Researcher: Which surface does the binder cover?

Modeller: An exposed strand edge and the neighbouring helix of a DUF1636 domain-containing protein from Hyphomicrobiales. The binder, an 82-residue minibinder, pairs its third strand with that edge, while its second strand and a loop meet the helix. All structures and outcomes here are computed, with no experimental support.

Researcher: The target sequence is: MMPDAPTPYVLQVCRGCQLPAHEGTDRSPTDGERVIALCRRLLDENEFGVAFVIREYPCLGGCNRRCRLSFGGPGMWSWLIGDIDPEKDGPFIVETLRAWLAAENGLIPKPERSKRLVAKALGRVPPL

The starting binder is: GSSDNLRAVVQLKKSKKRKNHFWIVVALENAKGQRERFYALWPKKKAKRLYRKIKKRVDEIVAQGGSKDEASYHVSEVFMNN

Computed backbone of the complex, before any changes:
């Protein structure tokens, strides 16, 4: 089989989370579902030079840093970030994905991490 | 051979904002209500090719009584290898 395009990159989103301000409400769509919709819109509106697949999950773990988003790709450090606000954080997500893609293997050098990324990053995992 | 009662929807939708791009949307759910969804945006030619490949594979798995996890594995495999 001949490859036609580069291996896709992945955005993974908790679908079931609610921001702390909406905790305990029966809100639909959930804030996690709104983050999924945001990611779809960002991919429609922005060219990243790679293909992304968005996968939804009911929960990515940890309940106190909502909402959560992870990103990974071939040969890349994967990152888990939290405190994502679907109303406010679109520009932050785009900026972060661009910095991640520009880094040699997705390890954004410490001096190049935005203050917002430092605050929201929950962890990262080496490339497989 | 599974009694998972897999329900699957595979859609191809034109992007409103990216010229000559289509979304592939895959929604998988079993009788227990366990759900997975994939959303991928591709240029028209690749999107149509991958859509047909995924649709065929998912339909075969459903027809054979396969599980949601089996379908999910193969959908992931198609995306990651193409």
């Amino acid at each position: 089989m001949m490859p036609d395009a580069p291996t896709p990159y992945v955005l993974q989103v908790c679908r079931g989370c609610q921001l702390p301000a909406h905790e305990g409400t029966d809100r639909s769509p959930t804030d996690g579902e709104r983050v999924i919709a945001l990611c779809r819109r960002l991919l429609d509106e922005n060219e990243f030079g790679v293909a992304f697949v968005i996968r939804e999950y009911p929960c990515l773990g940890g309940c106190n840093r909502r909402c959560r988003l992870s990103f990974g790709g071939p040969g890349m450090w994967s990152w888990l970030i939290g405190d994502i606000d679907p109303e406010k954080d679109g520009p932050f997500i785009v900026e972060t994905l661009r910095a991640w893609l520009a880094a040699e293997n997705g390890l954004i050098p410490k001096p190049e991490r935005s203050k917002r990324l430092v605050a929201k990053a929950l962890g990262r995992v080496p490339p497989l | 051979g599974s009694s998972d009662n897999l329900r699957a929807v595979v859609q191809l939708k034109k992007s409103k904002k990216r010229k000559n791009h289509f979304w592939i949307v895959v929604a998988l759910e079993n009788a227990k209500g366990q759900r997975e969804r994939f959303y991928a945006l591709w240029p028209k030619k690749k999107a149509k090719r991958l859509y047909r490949k995924i649709k065929k594979r998912v339909d075969e798995i459903v027809a054979q009584g396969g599980s949601k996890d089996e379908a999910s594995y193969h959908v992931s495999e198609v995306f990651m290898n193409n």

Each mutation is in the binder, and each mutant is built on and compared with the running best. In R18T+E36Q+R37K+K46L, Arg18 originally hydrogen-bonds to the backbone of target Leu43 and Asn46, Glu36 salt-bridges to target Arg55, Arg37 pairs backbones with target Glu56, and Lys46 has no stable contact. Is predicted binding tightened or loosened?

Modeller: Loosened, by the look of it, with no reliable placement of the binder. Threonine probably lacks arginine's reach, and glutamine cannot form a salt bridge, but neither mutation is isolated.

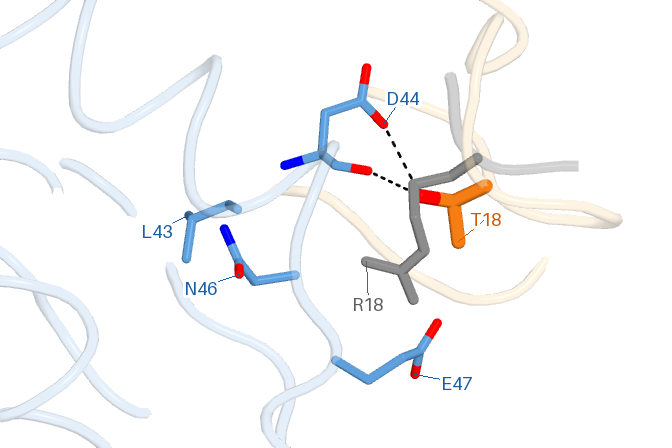
R18T near target Leu43, Asp44, Asn46 and Glu47, with the old side chain gray, the new one orange and target residues blue. Here and below, any dashes link polar atoms that lie close in one sampled model; a bond that most other predictions lack is treated as absent in the text.

Researcher: R37Y+A40R+F79M replaces Arg37, beside target Glu56, and Ala40 and Phe79, both against target Val53. True or false: predicted binding changes very little.

Modeller: True, although the pose shifts. Tyr37 meets target Ile36, Arg40 and Ile54, as binder Tyr39 did, and the other new side chains touch target Ala51. The strand seems to slide, putting another tyrosine in the same site.

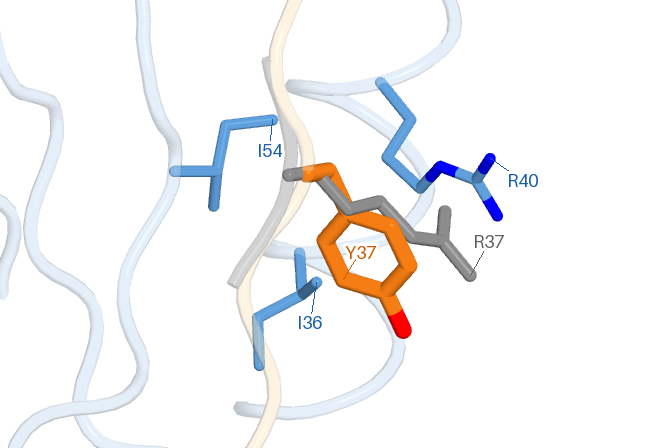
R37Y by target Ile36, Arg40 and Ile54, with the old binder laid onto the new pose.

Researcher: Arg35 salt-bridges to target Glu56 and lies against target Arg15, Phe38 rests on target Arg55, and Trp42 on target Ala51. What is the expected affinity change for R35M+F38Y+W42F?

Modeller: None to speak of. Met35 keeps a backbone bond to target Arg15, Tyr38 hydrogen-bonds to target Arg55, and Phe42 still covers target Ala51. Binder Arg37 inherits both the salt bridge and the nearby like charge, perhaps evening things out.

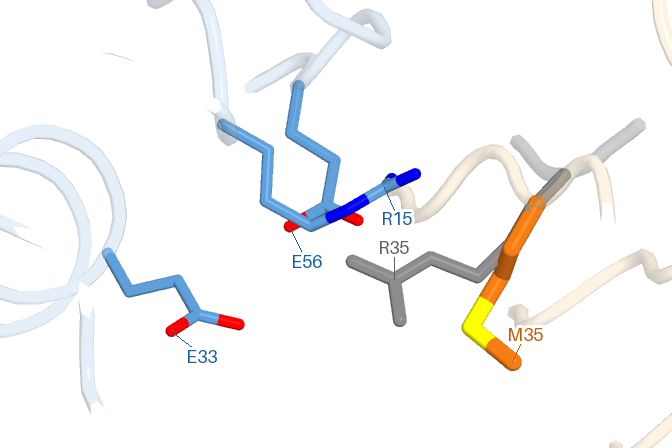
R35M near target Arg15, Glu33 and Glu56.

Researcher: R35T+R37N+F79W replaces both arginines beside target Glu56, plus Phe79 on target Val53. Is predicted binding diminished?

Modeller: Yes, diminished, and the pose is uncertain. Neither arginine remains to complement that glutamate, which may matter, though the bulkier tryptophan could also contribute.

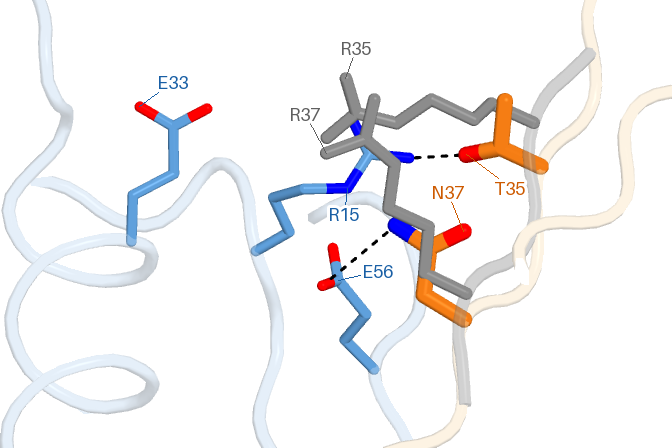
R37N and R35T near target Arg15, Glu33 and Glu56.

Researcher: Arg35 bridges to target Glu56, and Leu41 touches target Leu43. Would R35Y+L41I leave predicted binding unaffected?

Modeller: No, it would drop, with no dependable binding mode. A rigid ring may fit this charged spot less well than flexible arginine or methionine, but isoleucine's share is unresolved.

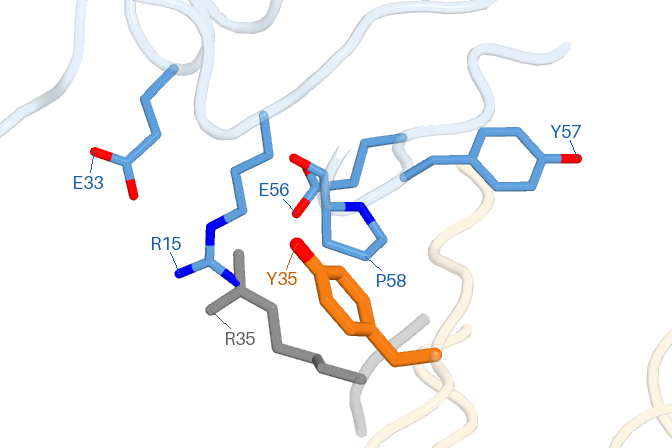
R35Y near target Arg15, Glu33, Glu56, Tyr57 and Pro58.

Researcher: I only have budget for predicted improvements. K17R+R35K+K53Y changes Lys17, salt-bridged to target Glu45, Arg35, bridged to target Glu56, and Lys53, which lacks a steady partner. Does it qualify?

Modeller: It doesn't; predicted binding goes down and no convincing complex emerges. Both interface swaps preserve charge, so side-chain geometry or the new tyrosine may be responsible.

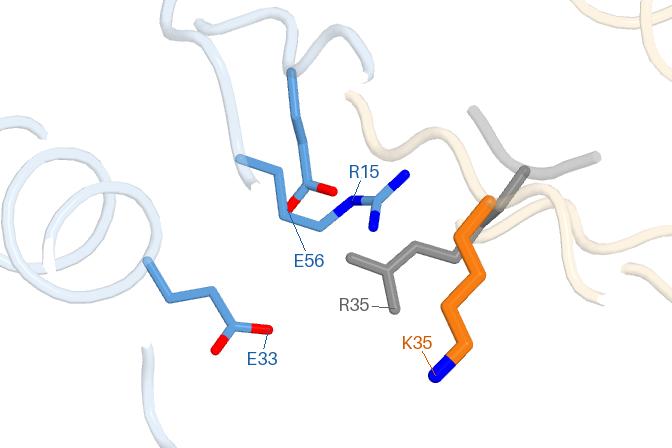
R35K near target Arg15, Glu33 and Glu56.

Researcher: Leu41 touches target Leu43, and Met80 touches target Pro8. Does L41I+M80R tighten or loosen modelled binding?

Modeller: Seemingly neither. Ile41 only grazes target Asp44 and Phe52, Arg80 lies against target Thr7 with a backbone hydrogen bond, and binder Arg18 gains a salt bridge to target Glu47. Isoleucine's acceptance here points toward R35Y in the earlier loss.

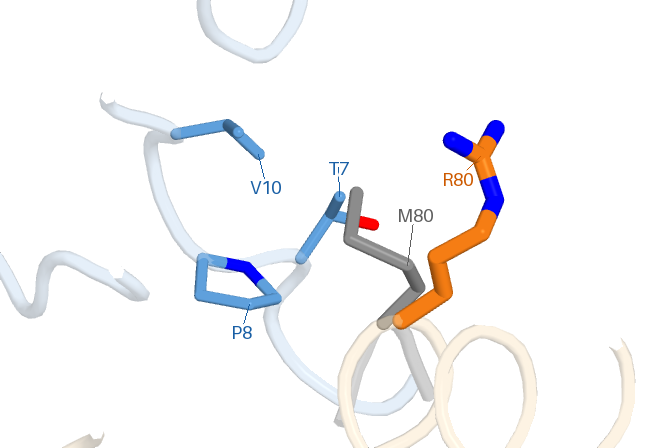
M80R near target Thr7, Pro8 and Val10.

Researcher: Trp23 lies across target Arg40, Leu43 and Asp44, hydrogen-bonding to the last. Arg37 pairs with target Glu56, and Phe79 touches target Val53. True or false: W23Y+R37N+F79M hardly changes predicted binding.

Modeller: False; it deteriorates sharply, without a trustworthy pose. Tyrosine may cover the helix less fully than tryptophan, although R37N also appears in an earlier losing mutant.

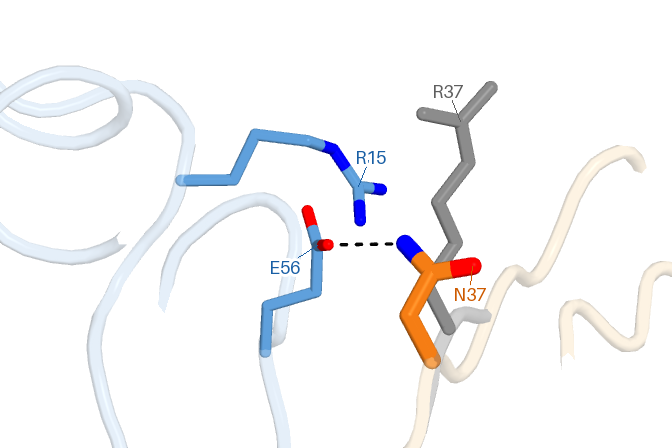
R37N near target Arg15 and Glu56.

Researcher: Tyr39 sits among target Ile36, Arg40 and Ile54, pairing backbones with Ile54. Arg49 and Asn82 have no stable partners, and Lys17 bridges to target Glu45. What affinity change is expected for K17Y+Y39W+R49K+N82F?

Modeller: A large decrease, and the binder finds no settled position. Tryptophan may crowd the space between helix and strand, while Tyr17 gives up a charge suited to the acidic helix end.

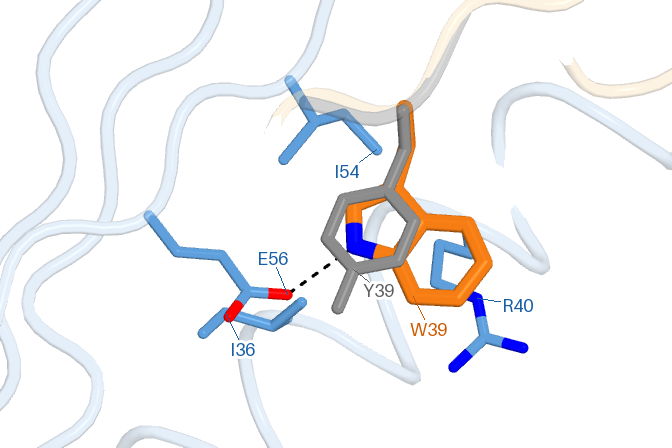
Y39W near target Ile36, Arg40, Ile54 and Glu56.

Researcher: Neither Lys13 nor Tyr73 consistently touches the target. Is predicted binding diminished in K13S+Y73R?

Modeller: No; it is enhanced, and this becomes the running best. Neither new residue makes steady contact, but binder Trp23 now also reaches target Ile54. The benefit may be indirect, through how the binder settles.

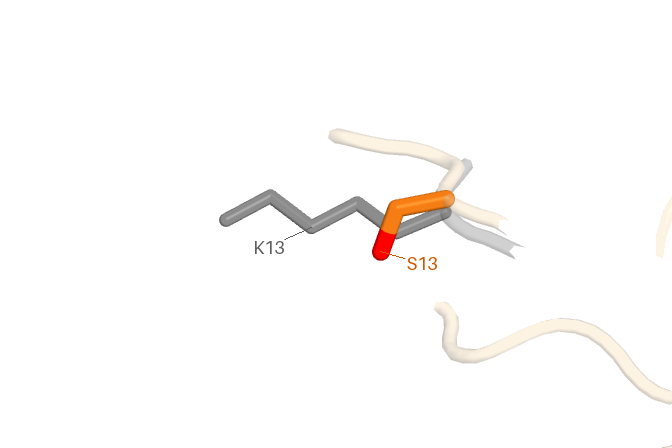
K13S, with no target residue close enough to be drawn.

Researcher: Gln11 and Arg52 have no lasting contacts, and Ser76 just brushes target Arg55. Would Q11E+R52K+S76N leave predicted binding unaffected?

Modeller: No, it would rise, so these mutations carry forward too. Asn76 hydrogen-bonds to target Arg55 as binder Ser72 lets go, while Glu11 and Lys52 remain without partners. Asparagine's longer reach may help, but that exchange doesn't fully explain the gain.

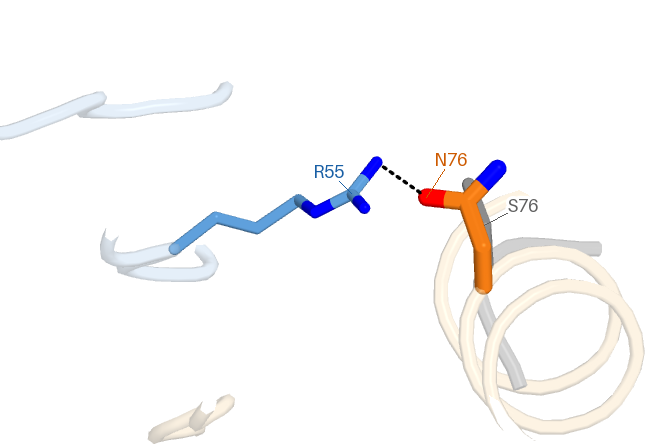
S76N beside target Arg55.

Researcher: Arg37 lies along target Glu56, and Phe38 against target Arg55. Does R37E+F38Q earn a place among the predicted improvements?

Modeller: It doesn't; predicted binding falls steeply. Backbone pairing survives and Gln38 still touches target Arg55, but Glu37 puts negative charge beside target Glu56. Binder Arg35 and Glu36 lose their salt bridges. Repulsion and the missing aromatic ring are both plausible causes.

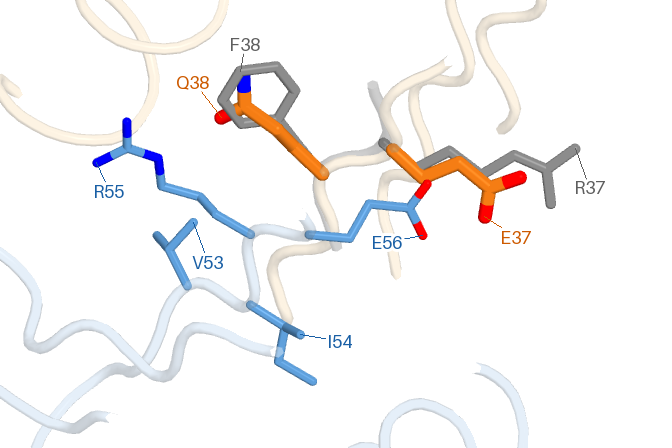
R37E and F38Q along target Val53, Ile54, Arg55 and Glu56.

Researcher: W23T+R37T+Y39F+W42N alters Trp23 on the target helix and the residues meeting target Glu56, Ile54 and Ala51, respectively. Is predicted binding tighter or looser?

Modeller: Much looser, in a different pose. Thr37 now pairs with target Ile54 and Phe39 with target Phe52. Thr23 keeps only a hydrogen bond to target Asp44, and Asn42 loses steady contact. Removing both tryptophans probably sacrifices much nonpolar coverage.

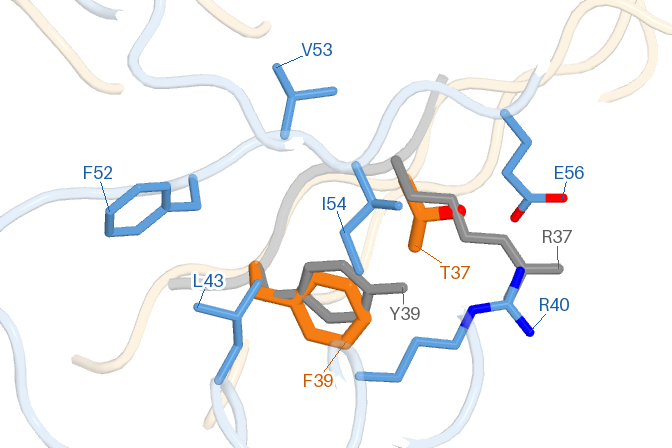
Y39F and R37T near target Arg40, Leu43, Phe52, Ile54 and Glu56, with the old binder laid onto the new pose.

Researcher: Trp23 spans target Arg40, Leu43, Asp44 and Ile54, Phe38 rests on target Arg55, and Asn82 skims target Ala5. True or false: W23E+F38I+N82W makes little predicted difference.

Modeller: False; modelled binding deteriorates greatly. Glu23 salt-bridges to target Arg40, while Ile38 and Trp82 make only glancing contacts. Binder Arg35 loses its bridge to target Glu56, and Met80 leaves target Val10. A new charge pair apparently cannot replace broad aromatic contact.

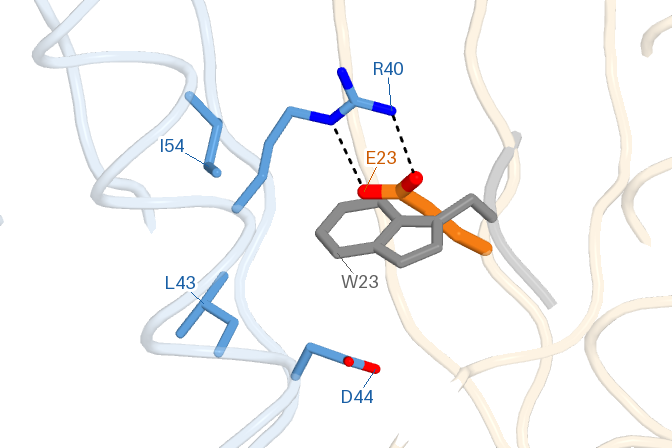
W23E near target Arg40, Leu43, Asp44 and Ile54.

Researcher: What affinity change is expected for W23H+E36Q+F38W? Trp23 covers the target helix, and Glu36 and Phe38 both engage target Arg55.

Modeller: A large decrease. His23 keeps the hydrogen bond to target Asp44 but not the packing. Gln36 trades its salt bridge for a bond to the target Glu56 backbone, and Trp38 stays on target Arg55. Binder Arg18 and Arg37 gain salt bridges, seemingly too little compensation.

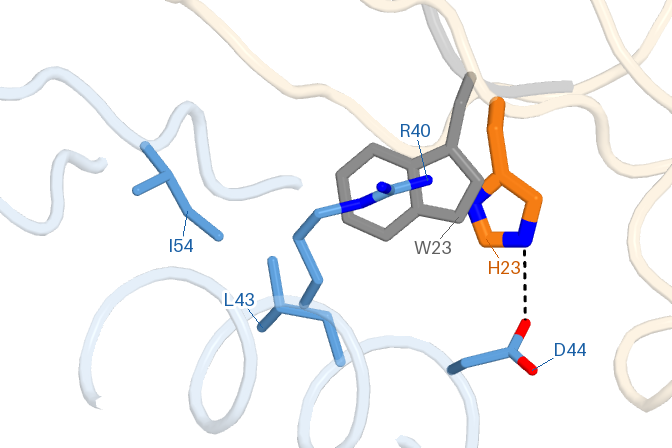
W23H near target Arg40, Leu43, Asp44 and Ile54.

Researcher: Arg18 bonds to the target Leu43 backbone, Trp23 lies on the same helix, and Arg37 pairs with target Glu56. Does R18N+W23L+R37Q diminish predicted binding?

Modeller: Yes, severely, leaving no credible pose. Leucine is nonpolar but lacks tryptophan's breadth and hydrogen-bond donor. That may matter, though two arginines disappear as well.

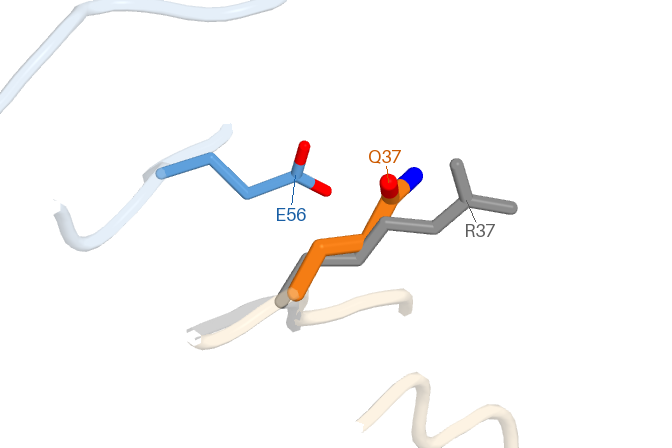
R37Q near target Glu56, with the mutant laid onto the earlier design's pose.

Researcher: Arg37 and Tyr39 pair backbones with target Glu56 and Ile54. Would R37Q+Y39F leave predicted binding unaffected?

Modeller: No, it would drop. Both pairings persist, Phe39 keeps tyrosine's neighbours, Gln37 adds hydrogen bonding to target Glu56, and binder Ser72 regains target Arg55. These contacts don't explain the loss; the missing charge or hydroxyl might.

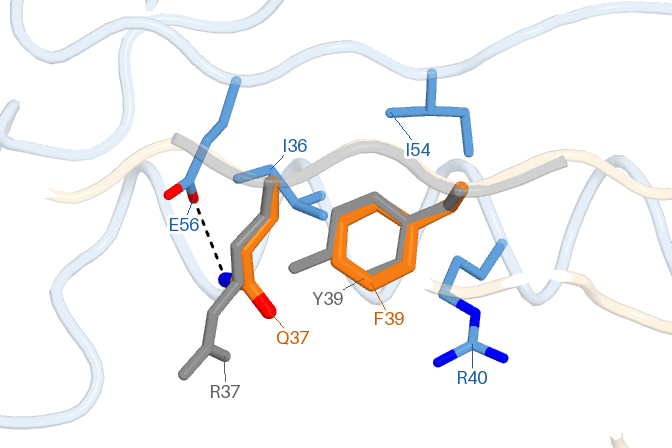
Y39F and R37Q near target Ile36, Arg40, Ile54 and Glu56.

Researcher: Phe22 and Ala27 have no steady contacts, Ala40 grazes target Phe52 and Val53, and Asn81 grazes target Met2. Does F22Y+A27G+A40R+N81K qualify as a predicted improvement?

Modeller: It qualifies; predicted binding goes up, and all four are kept. Binder Arg40 lies against target Pro8 and Val53, perhaps using its long aliphatic stem, although no mutant isolates it. Lys81 brushes target Ala5, Tyr22 and Gly27 stay unengaged, and binder Leu41 leaves target Leu43.

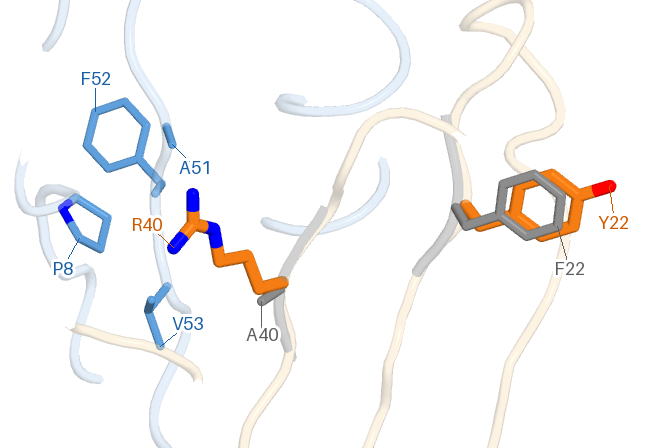
A40R and F22Y, shown with target Pro8, Ala51, Phe52 and Val53.

Researcher: Which design is best overall?

Modeller: That one, with a confidently modelled interface and far better predicted binding than the start. It carries Q11E+K13S+F22Y+A27G+A40R+R52K+Y73R+S76N+N81K: GSSDNLRAVVELSKSKKRKNHYWIVVGLENAKGQRERFYRLWPKKKAKRLYKKIKKRVDEIVAQGGSKDEASRHVNEVFMKN

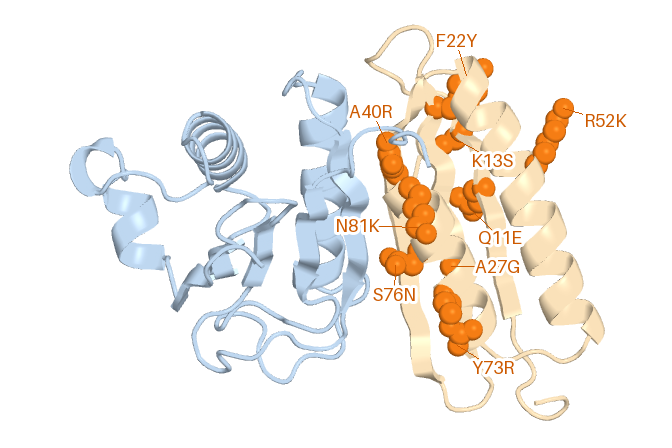
The final complex, with the target pale blue, the binder pale orange and side chains differing from the start as orange spheres.

Researcher: What does this target want from a binder?

Modeller: The predictions favor a strand paired with target Ile54 and Glu56, with binder Tyr39 between helix and strand and Trp23 spanning target Arg40, Leu43, Asp44 and Ile54. Every mutant replacing Trp23 does far worse, though always alongside other mutations.

Around that core, they favor binder Arg35 and Arg37 near target Glu56, Glu36 and an aromatic at 38 against target Arg55, and Lys17 and Arg18 at the acidic helix end. Binder Arg40, Phe79 and Met80 cover the nonpolar patch of target Pro8, Val10 and Val53.

They disfavor shrinking binder position 23, enlarging 39 or putting an acid at 37, and extra polar bonds do not appear to offset lost packing. The gains all come from mutants that leave the core intact and change positions that had little or no target contact.